Side-chain swaps in an antibody against a Streptomyces Fido domain protein

The surface covered by this antibody Fv is a mostly helical face, with adjoining loops, of a Fido domain-containing protein from Streptomyces. All structures and effects on binding reported here come from computation, not experiment.

Target: MFGAELYPTLHDKAAALLHSVARNHALIDGNKRTAWLAMRVFLRFNGAGADTAPPPVSVAGPFVEEVAQDLLDVPAIAKRLSDWFPLP

Starting antibody: VH: EVQLLESGGGLVQPGGSLRLSCAASGFTFSDYVMAWVRQAPGKGLEWVSRISRDGLGKHYADSVKGRFTISRDNSKNTLYLQMNSLRAEDTAVYYCAGIGYSVINEDDFGYSSQMDHWGQGTLVTVSS VL: DIQMTQSPSSLSASVGDRVTITCRASQSINSYLAWYQQKPGKAPKLLIYKASNLHTGVPSRFSGSGSGTEFSLTISGLQPDDFATYYCQQNFNKYLTFGQGTKVEIK

Here is the predicted structure of the unmutated complex.
Amino acid sequence: MFGAELYPTLHDKAAALLHSVARNHALIDGNKRTAWLAMRVFLRFNGAGADTAPPPVSVAGPFVEEVAQDLLDVPAIAKRLSDWFPLP
Amino acid sequence: EVQLLESGGGLVQPGGSLRLSCAASGFTFSDYVMAWVRQAPGKGLEWVSRISRDGLGKHYADSVKGRFTISRDNSKNTLYLQMNSLRAEDTAVYYCAGIGYSVINEDDFGYSSQMDHWGQGTLVTVSS
Amino acid sequence: DIQMTQSPSSLSASVGDRVTITCRASQSINSYLAWYQQKPGKAPKLLIYKASNLHTGVPSRFSGSGSGTEFSLTISGLQPDDFATYYCQQNFNKYLTFGQGTKVEIK
């Protein structure tokens, strides 16, 4: 699913995961939360965001909606995720 | 009070260019996806273009692709539409619209987006 | 590309009537549909979002229903203020397609 150099940074990989899950299931209400959680677990497993509070649902929800509507590409998603979940 | 104020419309010959602006106030502009919607005289609404909150995601109706460019300046609370190679069929009132997000079900990340805010429109006439 | 088709194109009704406008999508859009009202010479305004949710300040005589490919807007107890053209609009994908509109005329 993730090619070796297609998504070079950790946040690029997390963004690709969020993009794939949200858009493949974006139009069933429950899969947006699943996409967010899958991305969160991936980043947490790899040590990102350990020292920062995650955004509240009132911020994360509209963002995931933008992703589900194909409004953001992977680099744009990755930029936002790196701000919220930085590496130590 | 929310306001969206379009400007830059006018009369132009086919092949010409115009730049529309939409000044926003009364809400946090950078939290909104923005769009242009047009309406030809006596006709229905036609979506033209939309732009993501950060300005990086830009999308166009097929009828305007390659001719129109949407942009925004979040520091000036302003949305733009650069219209090039104008055609008679581009004659319309052009509305600026703000796309807001509404909570449906927080437990499922249930949010909806829809055009909450509309400007008064600016008329573009493309005629010989 | 998702096509949105409204019916009827126009209707006439009396004050107090129940009227229903339908909107059909060329493919499933789940519940990603909004309804807008436009009065002559004015900008559209939002009525219904996510198929069935009433926007703030919209009278309760307006209601929306449907999912998948078929949707309806119902006005229960039509008022003179409801003379307008109504548009459905999908927001399922990056293209925000409107239906062609339904003009409601009050006798």

Numbering is sequential along each chain. Antibody residues are marked HC (heavy chain) or LC (light chain), and unmarked residues belong to the target. Each step modifies the incumbent, the best design so far, and is compared with it.

The binder bearing HC R53H + HC S113G is predicted to hold the target less well than the starting design. In CDR-H2, histidine hydrogen-bonds to E66 but gives up arginine's salt bridge to it. In CDR-H3, glycine lacks the hydroxyl that bonded to Q69. Either loss could account for the decline.

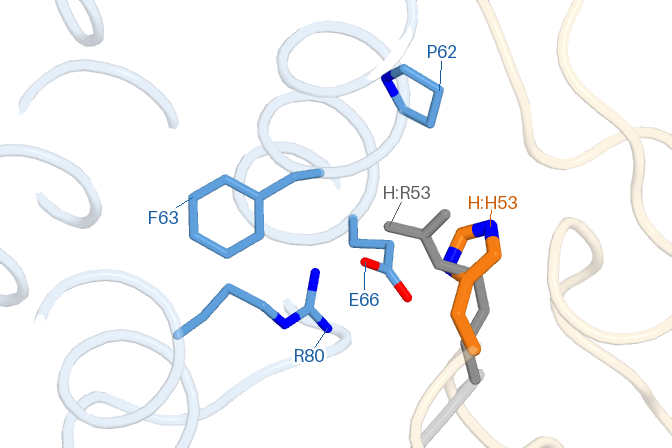
HC R53H beside P62, F63, E66 and R80, with the old side chain gray, the new one orange and target residues blue. In every panel, a dashed line is a polar contact in that particular model; the description keeps to bonds found in a majority of the models.

Modeled next is HC S52Q + HC D54N + HC F109L, which appears to impair binding. The glutamine adds a hydrogen bond to E66, but neutral asparagine forfeits the salt bridge to R80. HC F109 in CDR-H3 fills a pocket lined by K32, R33, W36, V57, A60, G61 and V64, whereas the smaller leucine reaches only W36, V57 and G61.

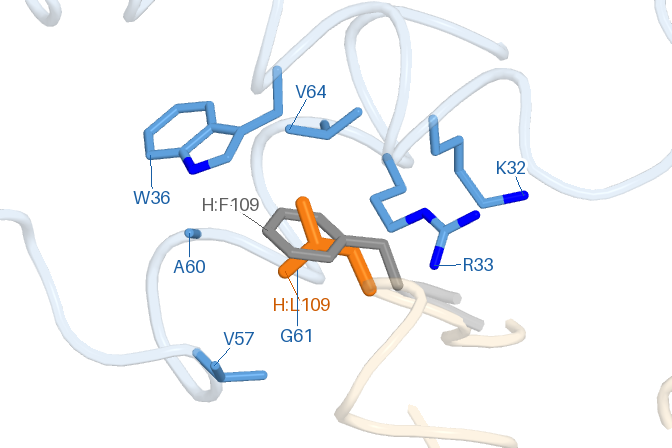
HC F109L among K32, R33, W36, V57, A60, G61 and V64.

For HC V33Y + LC Y32V, the binding outlook is likely neutral. The CDR-H1 tyrosine keeps valine's contact with L71 and adds a hydrogen bond to E66, while the CDR-L1 valine drops hydrogen bonds to K32 and the A26 backbone. Gain and loss may cancel, and the starting design stays.

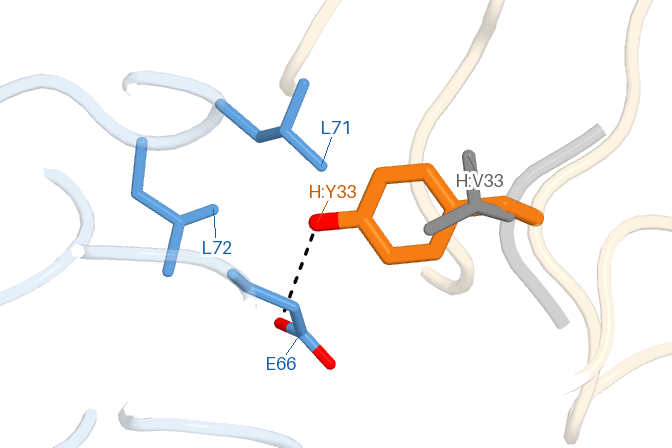
HC V33Y near E66, L71 and L72.

HC G57T + LC Y32W renders the binder less potent in the model. Threonine brings CDR-H2 against L72, and tryptophan rests on A26 and Q69 without making tyrosine's hydrogen bonds. Valine lost those bonds too without a net penalty, so added bulk at either site may contribute.

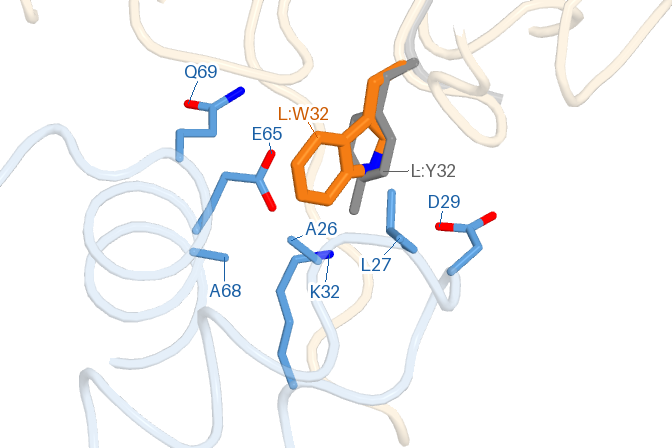
LC Y32W near A26, L27, K32 and Q69.

Against the incumbent, HC G110D + HC Y111W wins on predicted affinity and is carried forward. Tryptophan gives up a hydrogen bond to the V57 backbone but lies across V57, G61 and P62, a nonpolar helical patch that plausibly suits a broader ring. The aspartate touches D29 despite their like charges, and LC Y32 gains contact with E65.

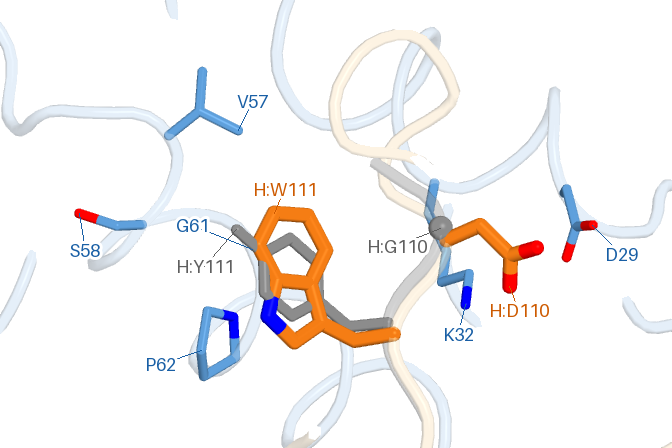
HC Y111W and HC G110D with D29, K32, V57, G61 and P62.

With HC Y101N + LC F92Y introduced, computed affinity falls. The short asparagine in CDR-H3 keeps P62 but loses E65, and the HC S113 bond to Q69 and the LC Y32 contact with E65 also go. In CDR-L3, the new tyrosine shifts from H25 to A26 and L27. The HC Y101 ring may help support neighboring contacts.

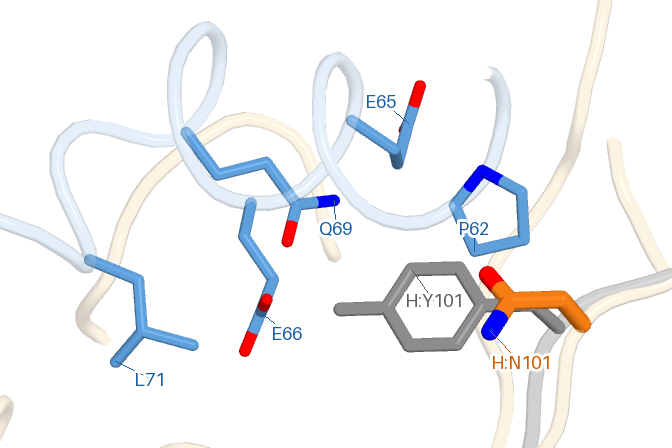
HC Y101N near P62, E65, E66 and Q69.

The binder bearing HC F109I + LC N91L + LC F92Y is expected to bind about as well as the incumbent, which is retained. Isoleucine touches only R33 and W36 in the pocket, and leucine preserves the main-chain bond to Q69. New interactions may offset the poorer fit: LC Y92 hydrogen-bonds to H25, HC D110 forms a salt bridge with K32, and CDR-H3 adds backbone bonds to K32 and R33.

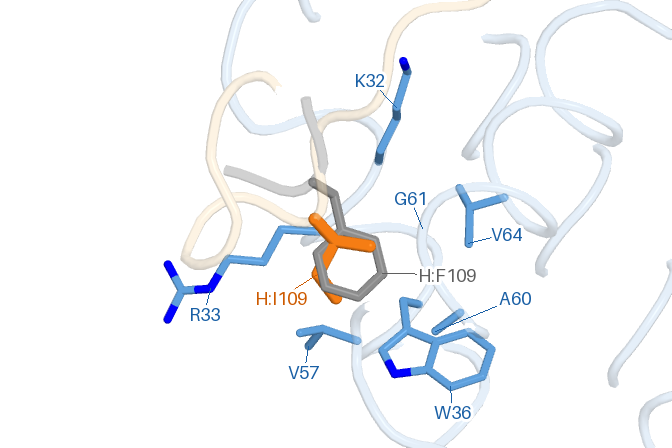
HC F109I among K32, R33, W36, V57 and V64.

In the model, HC S52R + HC S113N appears to impair binding severely. No reliable bound arrangement emerges, so new contacts cannot be assigned. The serines sat against L71 and Q69, respectively, and larger side chains may crowd those sites.

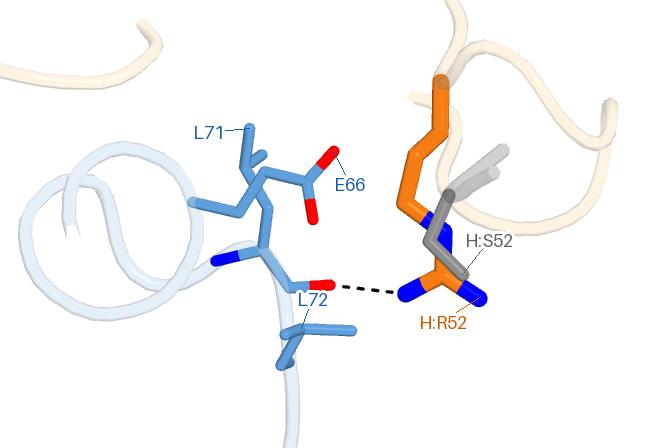
HC S52R near E66, L71 and L72.

The binding outlook for HC D110F + HC W111Y is likely negative. Tyrosine regains the bond to the V57 backbone but loses tryptophan's nonpolar contact with that residue. Phenylalanine lies against D29 without charge repulsion, yet the pair still trails, which is consistent with a preference for tryptophan, aspartate or both.

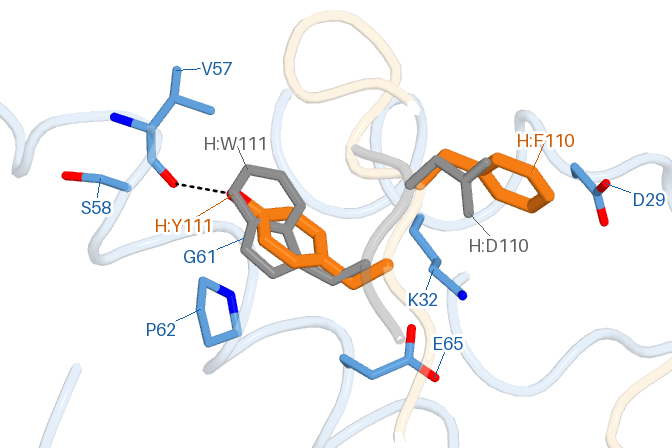
HC W111Y and HC D110F with D29, K32, V57, G61 and P62.

HC G57A + HC W111K renders the binder far less potent by prediction. The complex is too uncertain to interpret in detail. The glycine only grazed L71, while tryptophan covered V57, G61 and P62. A flexible, charged lysine seems a poor match for that patch, although the alanine may contribute.

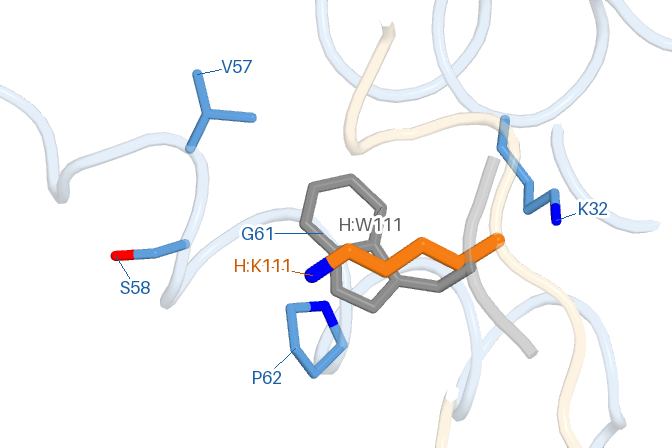
HC W111K near K32, V57, G61 and P62.

Against the incumbent, HC R53G + HC Y101N loses on modeled affinity. Glycine removes the salt bridge and packing with E66, and asparagine again lets go of E65. HC R50 picks up a hydrogen bond to Q69, but the HC S113 and LC Y32 contacts lost with the earlier asparagine disappear again, suggesting that they depend on HC Y101.

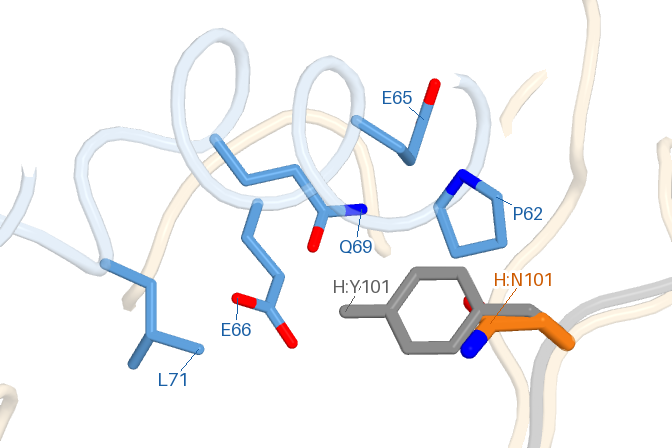
HC Y101N beside P62, E65, E66 and Q69.

With LC Y32N + LC F92V introduced, predicted affinity holds roughly steady, and the incumbent stays. Asparagine abandons hydrogen bonds to K32 and E65, and valine withdraws from H25. Neither aromatic ring appears essential, although the like-charge approach of HC D110 to D29 also disappears and may mask a cost.

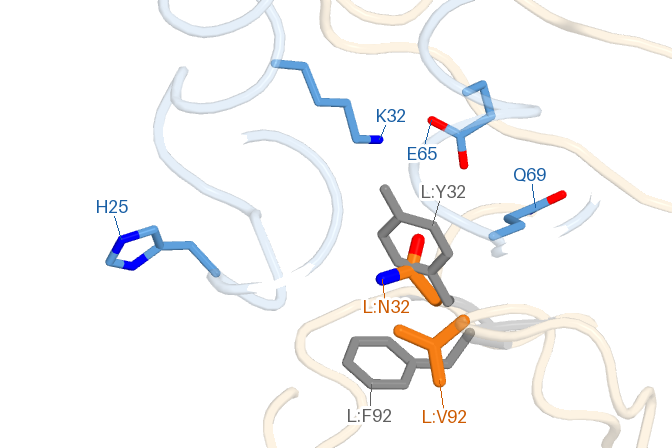
LC Y32N and LC F92V with H25, K32, E65 and Q69.

The binder bearing HC R53I + HC D54N + LC F92I is predicted to bind more weakly than the incumbent. The isoleucines maintain contact with E66 and H25, respectively, but CDR-H2 loses its salt bridges to both E66 and R80. The missing charge pairs are the likeliest cause.

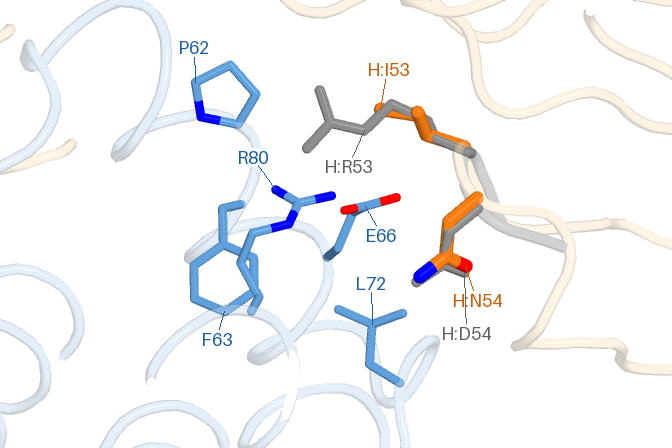
HC R53I and HC D54N near P62, E66, L72 and R80.

As modeled, HC D108N + LC N91D appears to enhance binding, and it becomes the incumbent. LC D91 keeps the main-chain bond to Q69 and adds a side-chain hydrogen bond, while HC H59 gains one to the L71 backbone. HC N108, like the aspartate before it, only skims the target, but removing a negative charge near D29 may help.

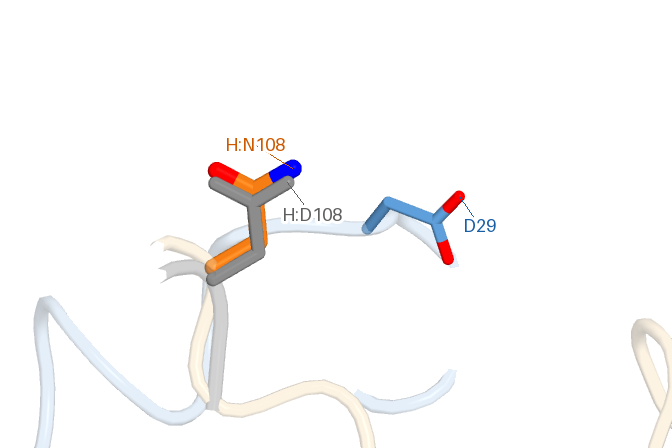
HC D108N next to D29.

For HC I99T + HC V103P + HC I104F, the binding outlook is likely positive, and all three swaps are kept. None of these CDR-H3 positions contacts the target steadily before or after. The effect is presumably indirect, perhaps through loop shape: HC D110 gains a salt bridge to K32, while HC S52 and HC E106 lose contact with L71 and V57, respectively.

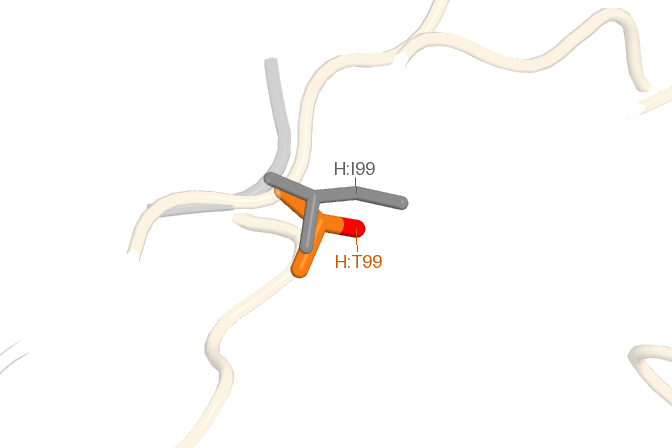
HC I99T, with no target residue near enough to be drawn.

HC Y101I + HC W111D renders the modeled binder much less potent. No dependable complex is obtained. By now, the tyrosine contacts P62, E65 and E66 and bonds to Q69, and the tryptophan spans V57, G61, P62 and E65. Both rings are removed, and aspartate would put a negative charge beside E65.

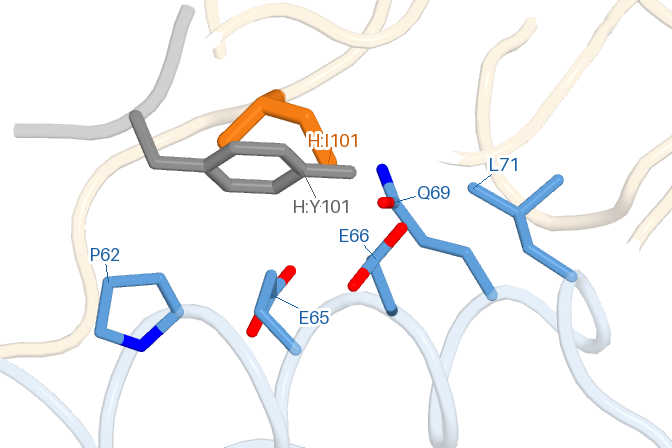
HC Y101I laid onto the earlier design's pose, near P62, E65, E66 and Q69.

Against the incumbent, HC V33I + HC F109I loses heavily on predicted affinity. HC I33 only brushes E66 and L71, and HC I109 misses K32, V57 and G61. CDR-H2 also loosens at E66 and A76. Since HC F109I was tolerated alongside other swaps, the incompletely filled pocket is probably only part of the explanation.

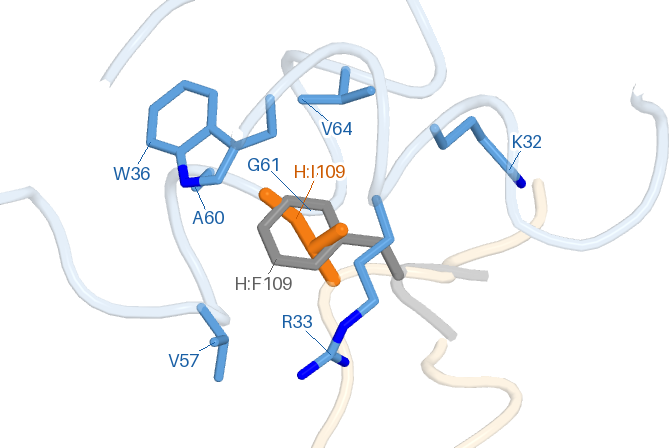
HC F109I with K32, R33, W36, V57, A60, G61 and V64.

With LC N30R + LC K50R introduced, computed affinity is essentially unchanged, so neither swap is kept. LC R30 gains a hydrogen bond to H25, but LC Y32 loses its contacts with E65 and Q69, a possible trade-off. In CDR-L2, arginine leaves a positive charge near K32, just as lysine did.

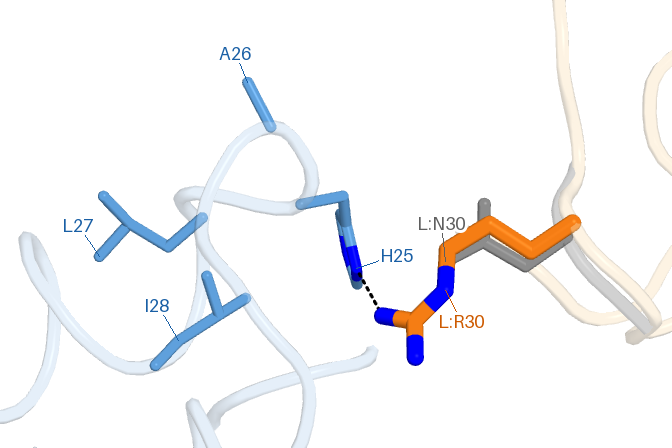
LC N30R near H25, A26, L27 and I28.

The best design overall carries HC I99T + HC V103P + HC I104F + HC D108N + HC G110D + HC Y111W + LC N91D. It is predicted to bind far better than the start, with a confidently modeled interface.

Final antibody: VH: EVQLLESGGGLVQPGGSLRLSCAASGFTFSDYVMAWVRQAPGKGLEWVSRISRDGLGKHYADSVKGRFTISRDNSKNTLYLQMNSLRAEDTAVYYCAGTGYSPFNEDNFDWSSQMDHWGQGTLVTVSS VL: DIQMTQSPSSLSASVGDRVTITCRASQSINSYLAWYQQKPGKAPKLLIYKASNLHTGVPSRFSGSGSGTEFSLTISGLQPDDFATYYCQQDFNKYLTFGQGTKVEIK

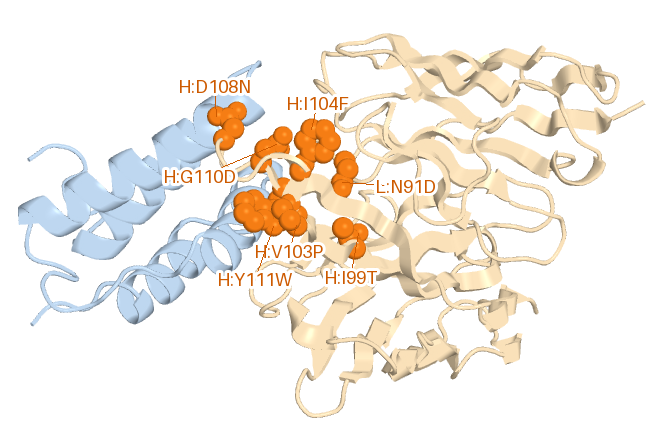
The final complex, with the target pale blue, the binder pale orange and side chains that differ from the start as orange spheres.

For this target, the predictions favor aromatic CDR-H3 side chains on the helical face: HC F109 in the pocket around W36, HC W111 over V57, G61 and P62, and HC Y101 along P62, E65 and E66. Around them, they favor complementary charges, with HC R53 facing E66, HC D54 facing R80 and HC D110 facing K32. Q69 is best served by small hydrogen-bonding partners at HC S113 and LC D91. LC Y32 and LC F92 appear more tolerant, and CDR-H3 positions outside the interface are worth varying.

The predictions disfavor a charge in place of HC W111, a smaller side chain at HC Y101, and loss of the CDR-H2 salt bridges. Aliphatic replacements for HC F109 at best break even, and enlarging HC S52 or HC G57 accompanies only declines. Because every step combines swaps, these single-position preferences remain inferences.